Fitting a minibinder to glutathione S-transferase

The starting design is a 93-residue minibinder that lays its third and fourth helices, with their neighboring loops, against a mostly helical face of a glutathione S-transferase from Pseudomonadota. Nothing here has been measured: all structures and effects on binding are computed.

Target sequence: MPQDAAGRYETIQWVMFQMGGVGPMFGQLGFFNKFAGKDYEDKRPRDRYVADSKRLLDVLNQRLAGRTWIMGEAYTIADMAIFPWVRNLIGFYEAGDLVGIAGFPHVTRALQTFLGRPAVVRAVHIPRRDKVA

Starting binder: MEYEDVDELEEEVYEDPEEAYRYAERRIRERVRDPEIARLLREALEAAREGIDADYFLQVMLESGEFEDEPDLSKEDIKFFLRLFRAFREARR

Computed backbone of the complex, before any changes:
Amino acid sequence: MPQDAAGRYETIQWVMFQMGGVGPMFGQLGFFNKFAGKDYEDKRPRDRYVADSKRLLDVLNQRLAGRTWIMGEAYTIADMAIFPWVRNLIGFYEAGDLVGIAGFPHVTRALQTFLGRPAVVRAVHIPRRDKVA
Amino acid sequence: MEYEDVDELEEEVYEDPEEAYRYAERRIRERVRDPEIARLLREALEAAREGIDADYFLQVMLESGEFEDEPDLSKEDIKFFLRLFRAFREARR
Repeated sequence: MPQDAAGRYETIQWVMFQMGGVGPMFGQLGFFNKFAGKDYEDKRPRDRYVADSKRLLDVLNQRLAGRTWIMGEAYTIADMAIFPWVRNLIGFYEAGDLVGIAGFPHVTRALQTFLGRPAVVRAVHIPRRDKVA
Repeated sequence: MEYEDVDELEEEVYEDPEEAYRYAERRIRERVRDPEIARLLREALEAAREGIDADYFLQVMLESGEFEDEPDLSKEDIKFFLRLFRAFREARR
């Protein structure tokens, strides 16, 4: 996290982006694509969450253009909050084709950097088990 | 000044949150050798002060082995930070 106040607030804003946007929208897409909601005849709820997820991925992709991590060169809690959910979306929820993940090359590049971190390679529960609280 | 248990520091979060923050920051500086790990812990502490579920980030760091190379950071220190971050989050709410 940047040491000045503006950088600290921006890092927190990206954490809130995950908690208010990425987590809820990717999680709902997972419900409608992988879990009980996949058997619903009406696909309009799923398609809404696909659209919402694509908008969030586009925001992330623009932010990551020219940046190794969300805040730039340094790995921060913003990355720690966001990238496990991107991994879940593509992997466990199997929604990569639905959201057109190939169209977000900066996100996919950053995810590969995240997955290559030694701690992430060792971890047994990244992606997080979603503790629905 | 050292707090003798987590309950005492948790009360300080409500009574003098700036002093509780300074104590937590000093503890990180004293116990954590890797500047990146120290920085991530301070980021989590600041998130907790803003009401964010920051104990999640500490659990992620612990479970992913981020602390394996920290000889001065004990399990008791980790538990201490977990409770402290929750206290900051709850005091904000």

The binder's L40, I52, F57, V60 and M61 cover a hydrophobic patch that includes the target's V15, M19, I77 and M80. To one side, binder glutamates pair with the target's R117 and R122. Each variant is made from the incumbent, the best design so far, and a mutation is carried forward only if it improves the prediction.

The first variant is I52Q, in a binder loop where isoleucine rests against the target's I12, V15, M16 and M19. Relative to the starting design, it makes the predicted interaction much weaker. No reliable bound arrangement emerges, probably because a polar amide is a poor partner for these greasy side chains.

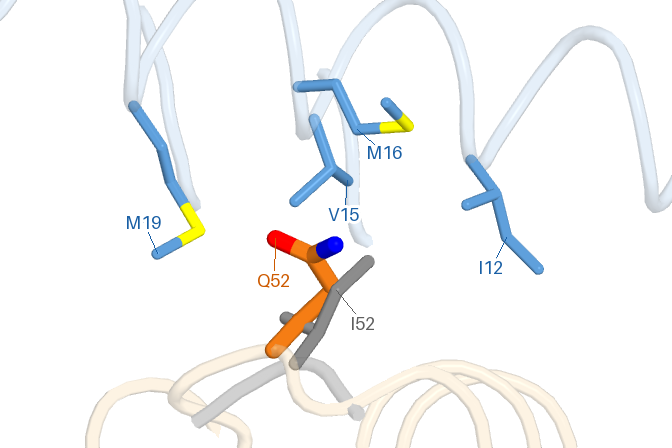
I52Q, with the old side chain in gray, the new one in orange, and target residues I12, V15, M16 and M19 in blue. Dashes in these pictures mark polar contacts in a single prediction; only those that persist from model to model count as bonds in the text.

S64Y changes a helix 4 serine that touches the target's A119. The predicted outcome is a large gain of affinity, and this variant becomes the incumbent. The tyrosine reaches the target's P84, F114 and V120 and hydrogen bonds to R87, while the binder's Y56 picks up contacts with target M19 and A81. The ring seems to cover hydrophobic surface that serine is too short to use.

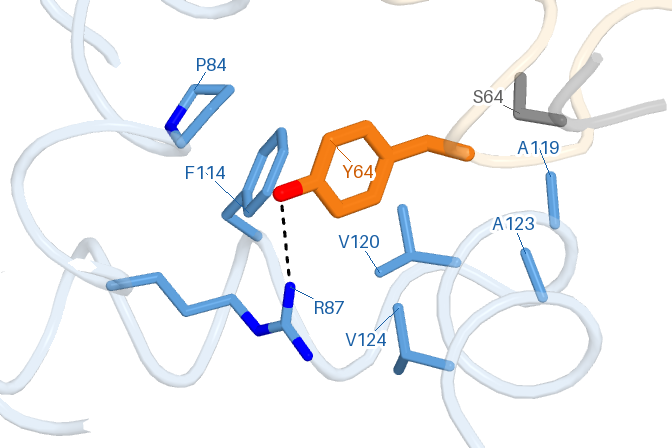
S64Y among target residues P84, R87, F114, A119 and V120.

E43Q alters a helix 3 glutamate that lies against the target's M1, T76 and I77, hydrogen bonding to the backbones of M1 and I77. The change leaves predicted affinity about the same and is not kept. Glutamine preserves the T76 and I77 contacts, hydrogen bond included, so the negative charge appears dispensable.

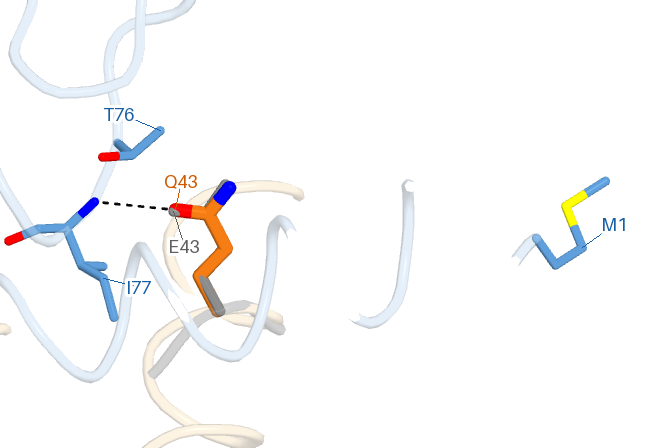
E43Q beside target residues M1, T76 and I77.

E43R replaces that same glutamate with a longer, positive side chain. Against the incumbent, it is predicted to give a far poorer binder. The binder sits differently, with arginine only grazing the target's M16 and M19. Arginine probably cannot reproduce the fit against the target backbone that glutamate and glutamine share.

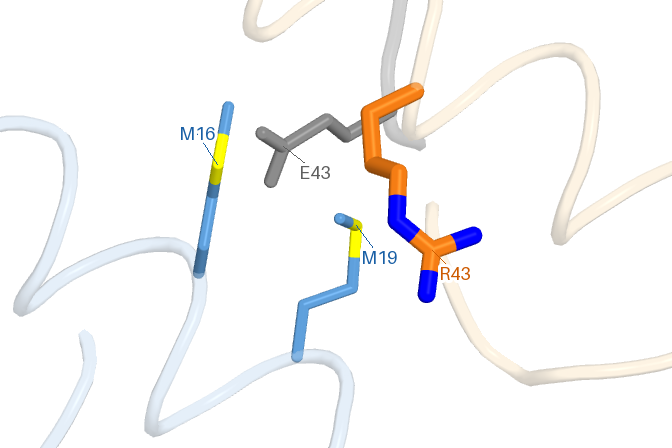
E43R with target residues M16 and M19, the incumbent overlaid on the variant's pose.

A47V enlarges a helix 3 alanine that just brushes the target's I12 and I77. It makes the modelled interaction much weaker than the incumbent's. Valine meets target V15 and I77, but the binder's I52 loses target I12 and V15, and its Y56 trades contact with target M19 for a hydrogen bond to W85. The extra bulk may disturb the packing around it.

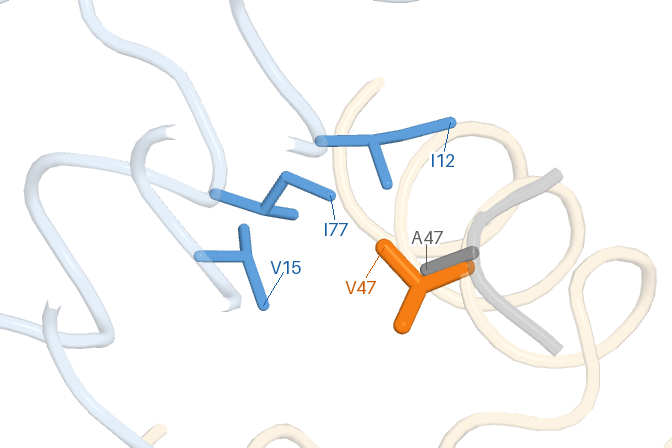
A47V near target residues I12, V15 and I77.

F57R swaps out the helix 4 phenylalanine seated on the target's V15, I77, M80 and A81. The prediction is a large loss of affinity. The binder can no longer be placed with confidence, which likely reflects the cost of burying a charge in a hydrophobic patch.

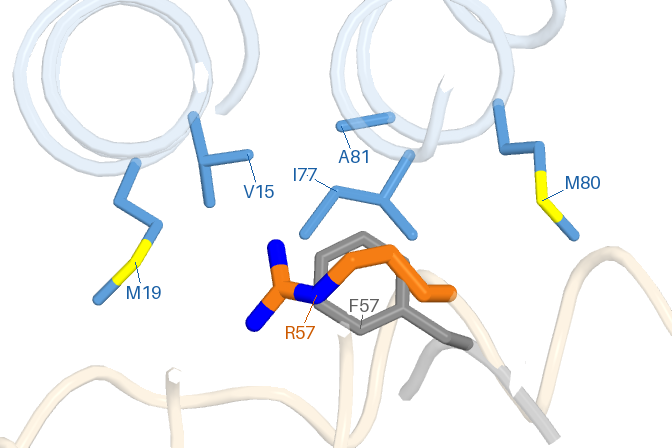
F57R with target residues V15, M19, I77, M80 and A81.

E46Q neutralizes a helix 3 glutamate that forms a salt bridge with the target's R8. The change decreases the binder's predicted affinity. Glutamine still touches R8 but offers no opposite charge, suggesting that here, unlike at binder position 43, the charge itself matters.

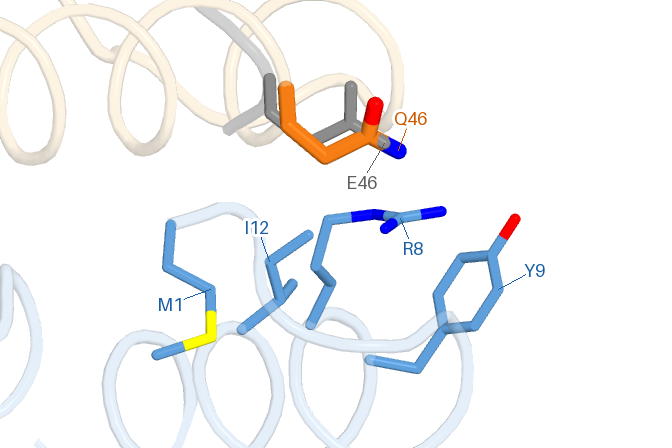
E46Q near target residues M1, R8, Y9 and I12.

E36V replaces another helix 3 glutamate, this one paired with the target's R117. The variant is expected to be a far poorer binder than the incumbent. No dependable pose is found. Losing the salt bridge is a plausible cause, though valine's low preference for helices could contribute too.

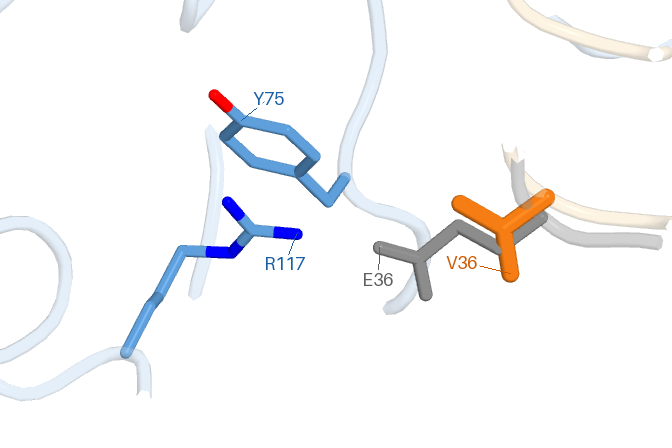
E36V overlaid on the incumbent's pose, with target residues Y75 and R117.

Y64I changes the tyrosine that contacts the target's P84, F114 and V120 and hydrogen bonds to R87. It makes the computed interaction much weaker. Isoleucine touches only target A123, and contacts shift elsewhere, with the binder's I52 losing target I12. Hydrophobicity alone seems insufficient without the reach of tyrosine.

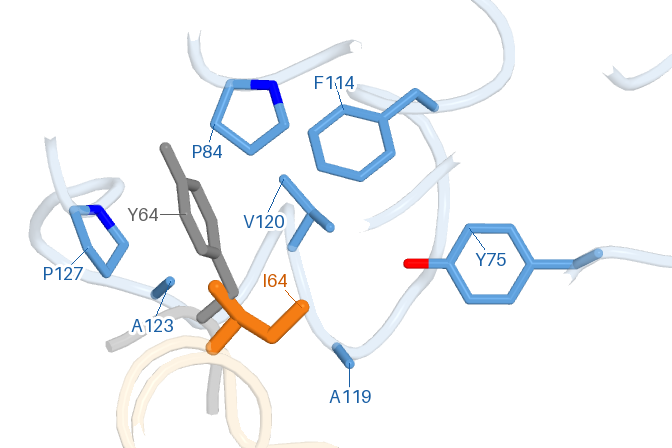
Y64I among target residues P84, F114, V120 and A123.

A44L puts leucine in place of a helix 3 alanine in faint contact with the target's I77. The predicted result is a steep loss of affinity. Leucine does settle against I77, and the binder's E66 gains contacts, but its E43 and Y56 let go of target M1 and M19, respectively. As with A47V, a larger side chain may nudge the binder out of its seat.

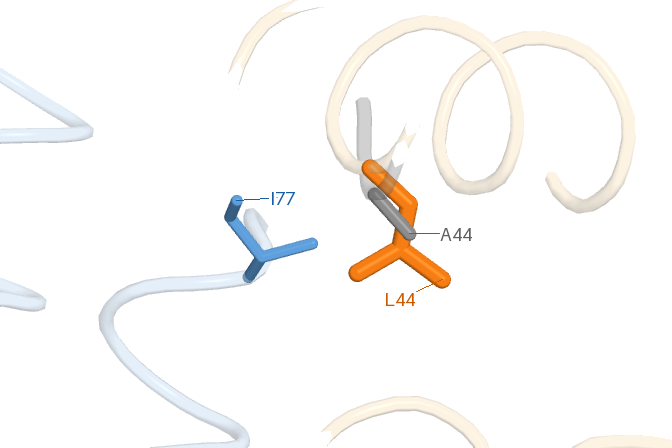
A44L next to target residue I77.

E66M changes a loop glutamate that makes a salt bridge with the target's R117. This lowers the binder's modelled affinity. Methionine leans on target A119, and the binder's Y56 gains a hydrogen bond to target W85, but these apparently do not repay the lost charge pair.

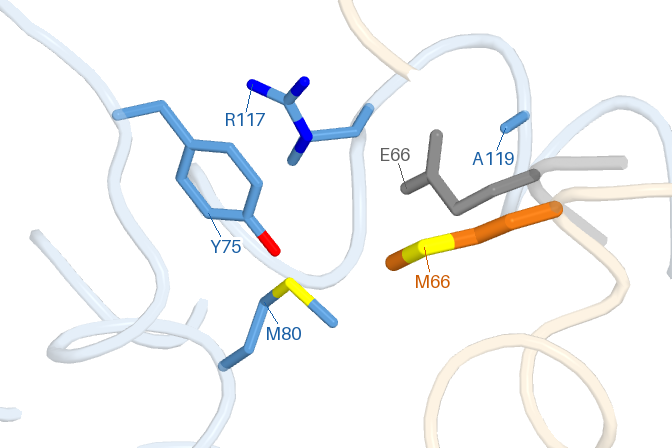
E66M with target residues Y75, M80, R117 and A119.

I52G removes the loop side chain that covers the target's I12, V15, M16 and M19. It is predicted to leave a much poorer binder, with no convincing docked structure. Glycine may loosen the loop, but together with I52Q the result points to a need for hydrophobic bulk here.

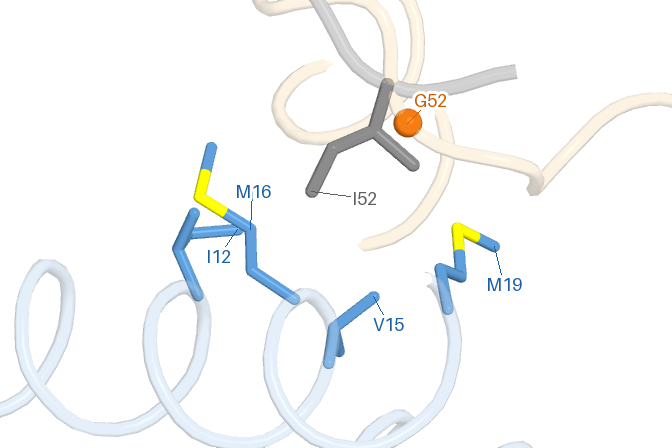
I52G overlaid on the incumbent's pose, with target residues I12, V15, M16 and M19.

F57M exchanges the ring lying on the target's V15, I77, M80 and A81 for a flexible hydrophobic chain. Relative to the incumbent, the predicted interaction is weaker. Methionine keeps V15 and A81 but gives up I77 and M80. It costs less than arginine, presumably because its chemistry suits the patch even though it covers less of it.

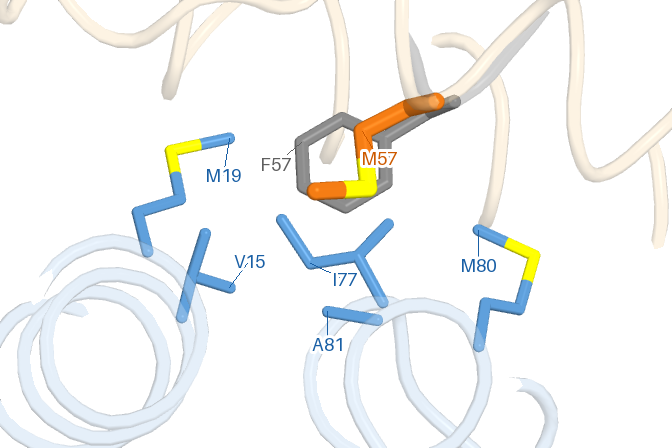
F57M with target residues V15, M19, I77, M80 and A81.

F57Y instead adds a hydroxyl to the same ring. The computed outcome is a large loss of affinity. Tyrosine touches the same target residues as phenylalanine, and only the contact between binder Y56 and target M19 disappears, so the contacts explain little. One possibility is that the hydroxyl is buried without a hydrogen bonding partner.

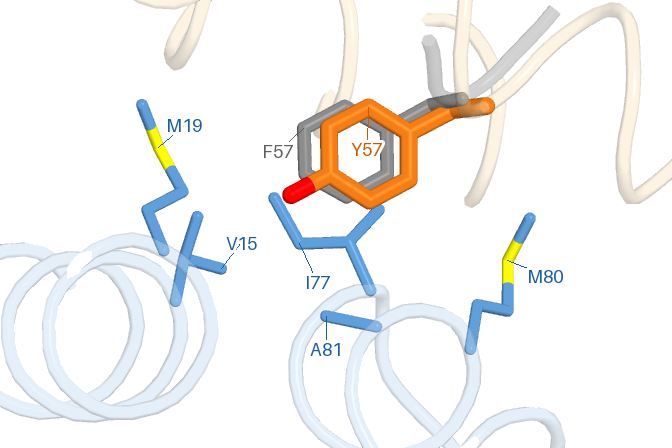
F57Y with target residues V15, M19, I77, M80 and A81.

Y64R returns to the tyrosine nestled among the target's P84, R87, F114 and V120. The change decreases predicted affinity, though less than Y64I does. Arginine stretches along target F114, A119, V120 and A123, but brings its positive charge near R87 and R117. Its length probably saves some packing, while repulsion works against it.

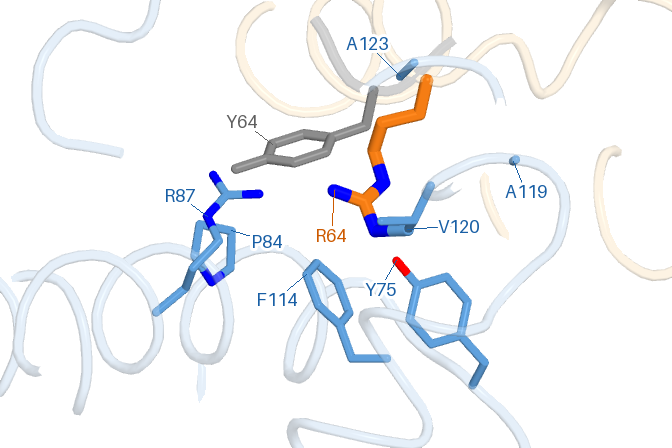
Y64R among target residues R87, F114, A119, V120 and A123.

E70D shortens a loop glutamate that has no lasting contact with the target. Against the incumbent, it is predicted to give a better binder, so it is carried forward alongside S64Y. Aspartate makes no consistent contact either. Nearby, binder E66 gains a hydrogen bond to target Y75 and binder E68 a salt bridge to target R122, while binder E43 releases target M1. The benefit may be indirect, through the shape of the loop.

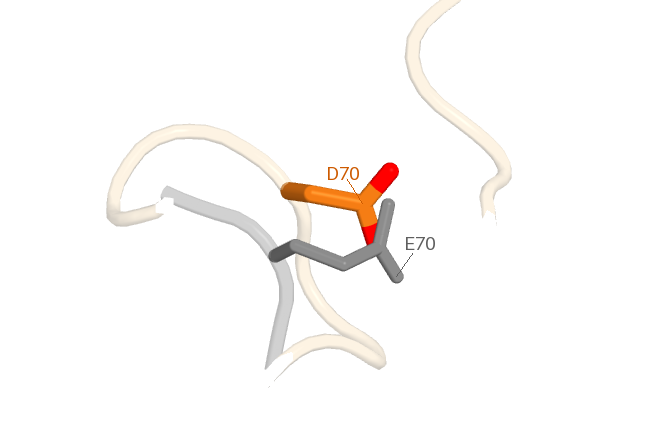
E70D in its binder loop, with no target residue close enough to draw.

A47V is now tried on this new incumbent, where the alanine again lightly touches the target's I12 and I77. It makes the predicted interaction weaker. Valine contacts I77, and despite gains elsewhere, the binder's E66 and E68 lose their newly acquired bonds. In both backgrounds, added bulk here seems to unsettle other parts of the interface.

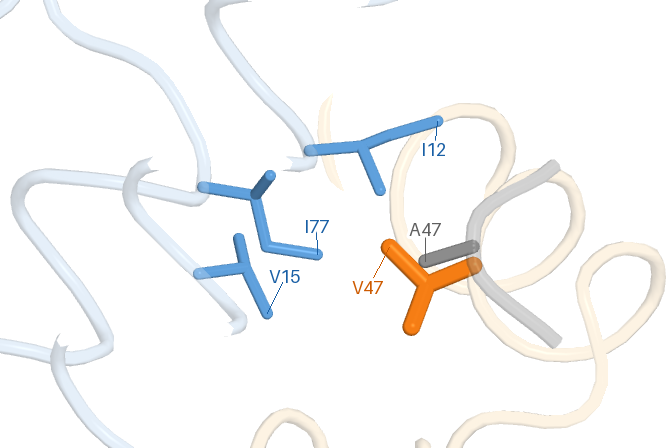
A47V in the E70D background, near target residues I12, V15 and I77.

E43Q also comes up again, with the glutamate resting on the target's T76 and I77 and bonded to the I77 backbone. The prediction is essentially no change in affinity, and the incumbent stays. Glutamine retains those local contacts. The binder's E36, E66 and E68 each lose a polar interaction, so the contacts do not fully explain the even result.

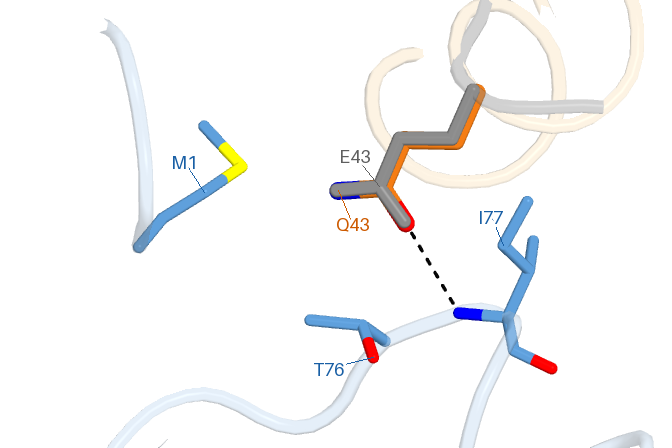
E43Q in the E70D background, beside target residues M1, T76 and I77.

The best design overall carries S64Y and E70D. It is predicted to bind far better than the starting design, and its interface is modelled with confidence.

Final binder: MEYEDVDELEEEVYEDPEEAYRYAERRIRERVRDPEIARLLREALEAAREGIDADYFLQVMLEYGEFEDDPDLSKEDIKFFLRLFRAFREARR

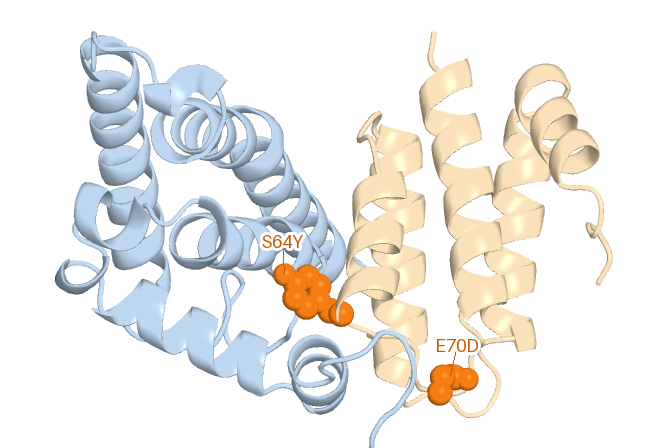
The final complex, with the target in pale blue, the binder in pale orange, and the S64Y and E70D side chains as orange spheres.

For this target, the predictions favor a closely fitted hydrophobic center. The binder does best with isoleucine at 52, over the target's I12, M16 and M19, and phenylalanine at 57, over V15, I77, M80 and A81. Tyrosine at binder position 64 extends that center to the target's P84, F114 and V120 and adds a hydrogen bond to R87.

Around the edge, they favor acidic binder residues at 36 and 66 for the target's R117, and at 46 for its R8. Binder position 43 accepts glutamate or glutamine to bond with the target backbone, and 70 prefers aspartate to glutamate. The things to avoid in the binder are polar groups or lost bulk at 52 and 57, larger side chains at 44 and 47, a short side chain at 64, and arginine at 43 or 64.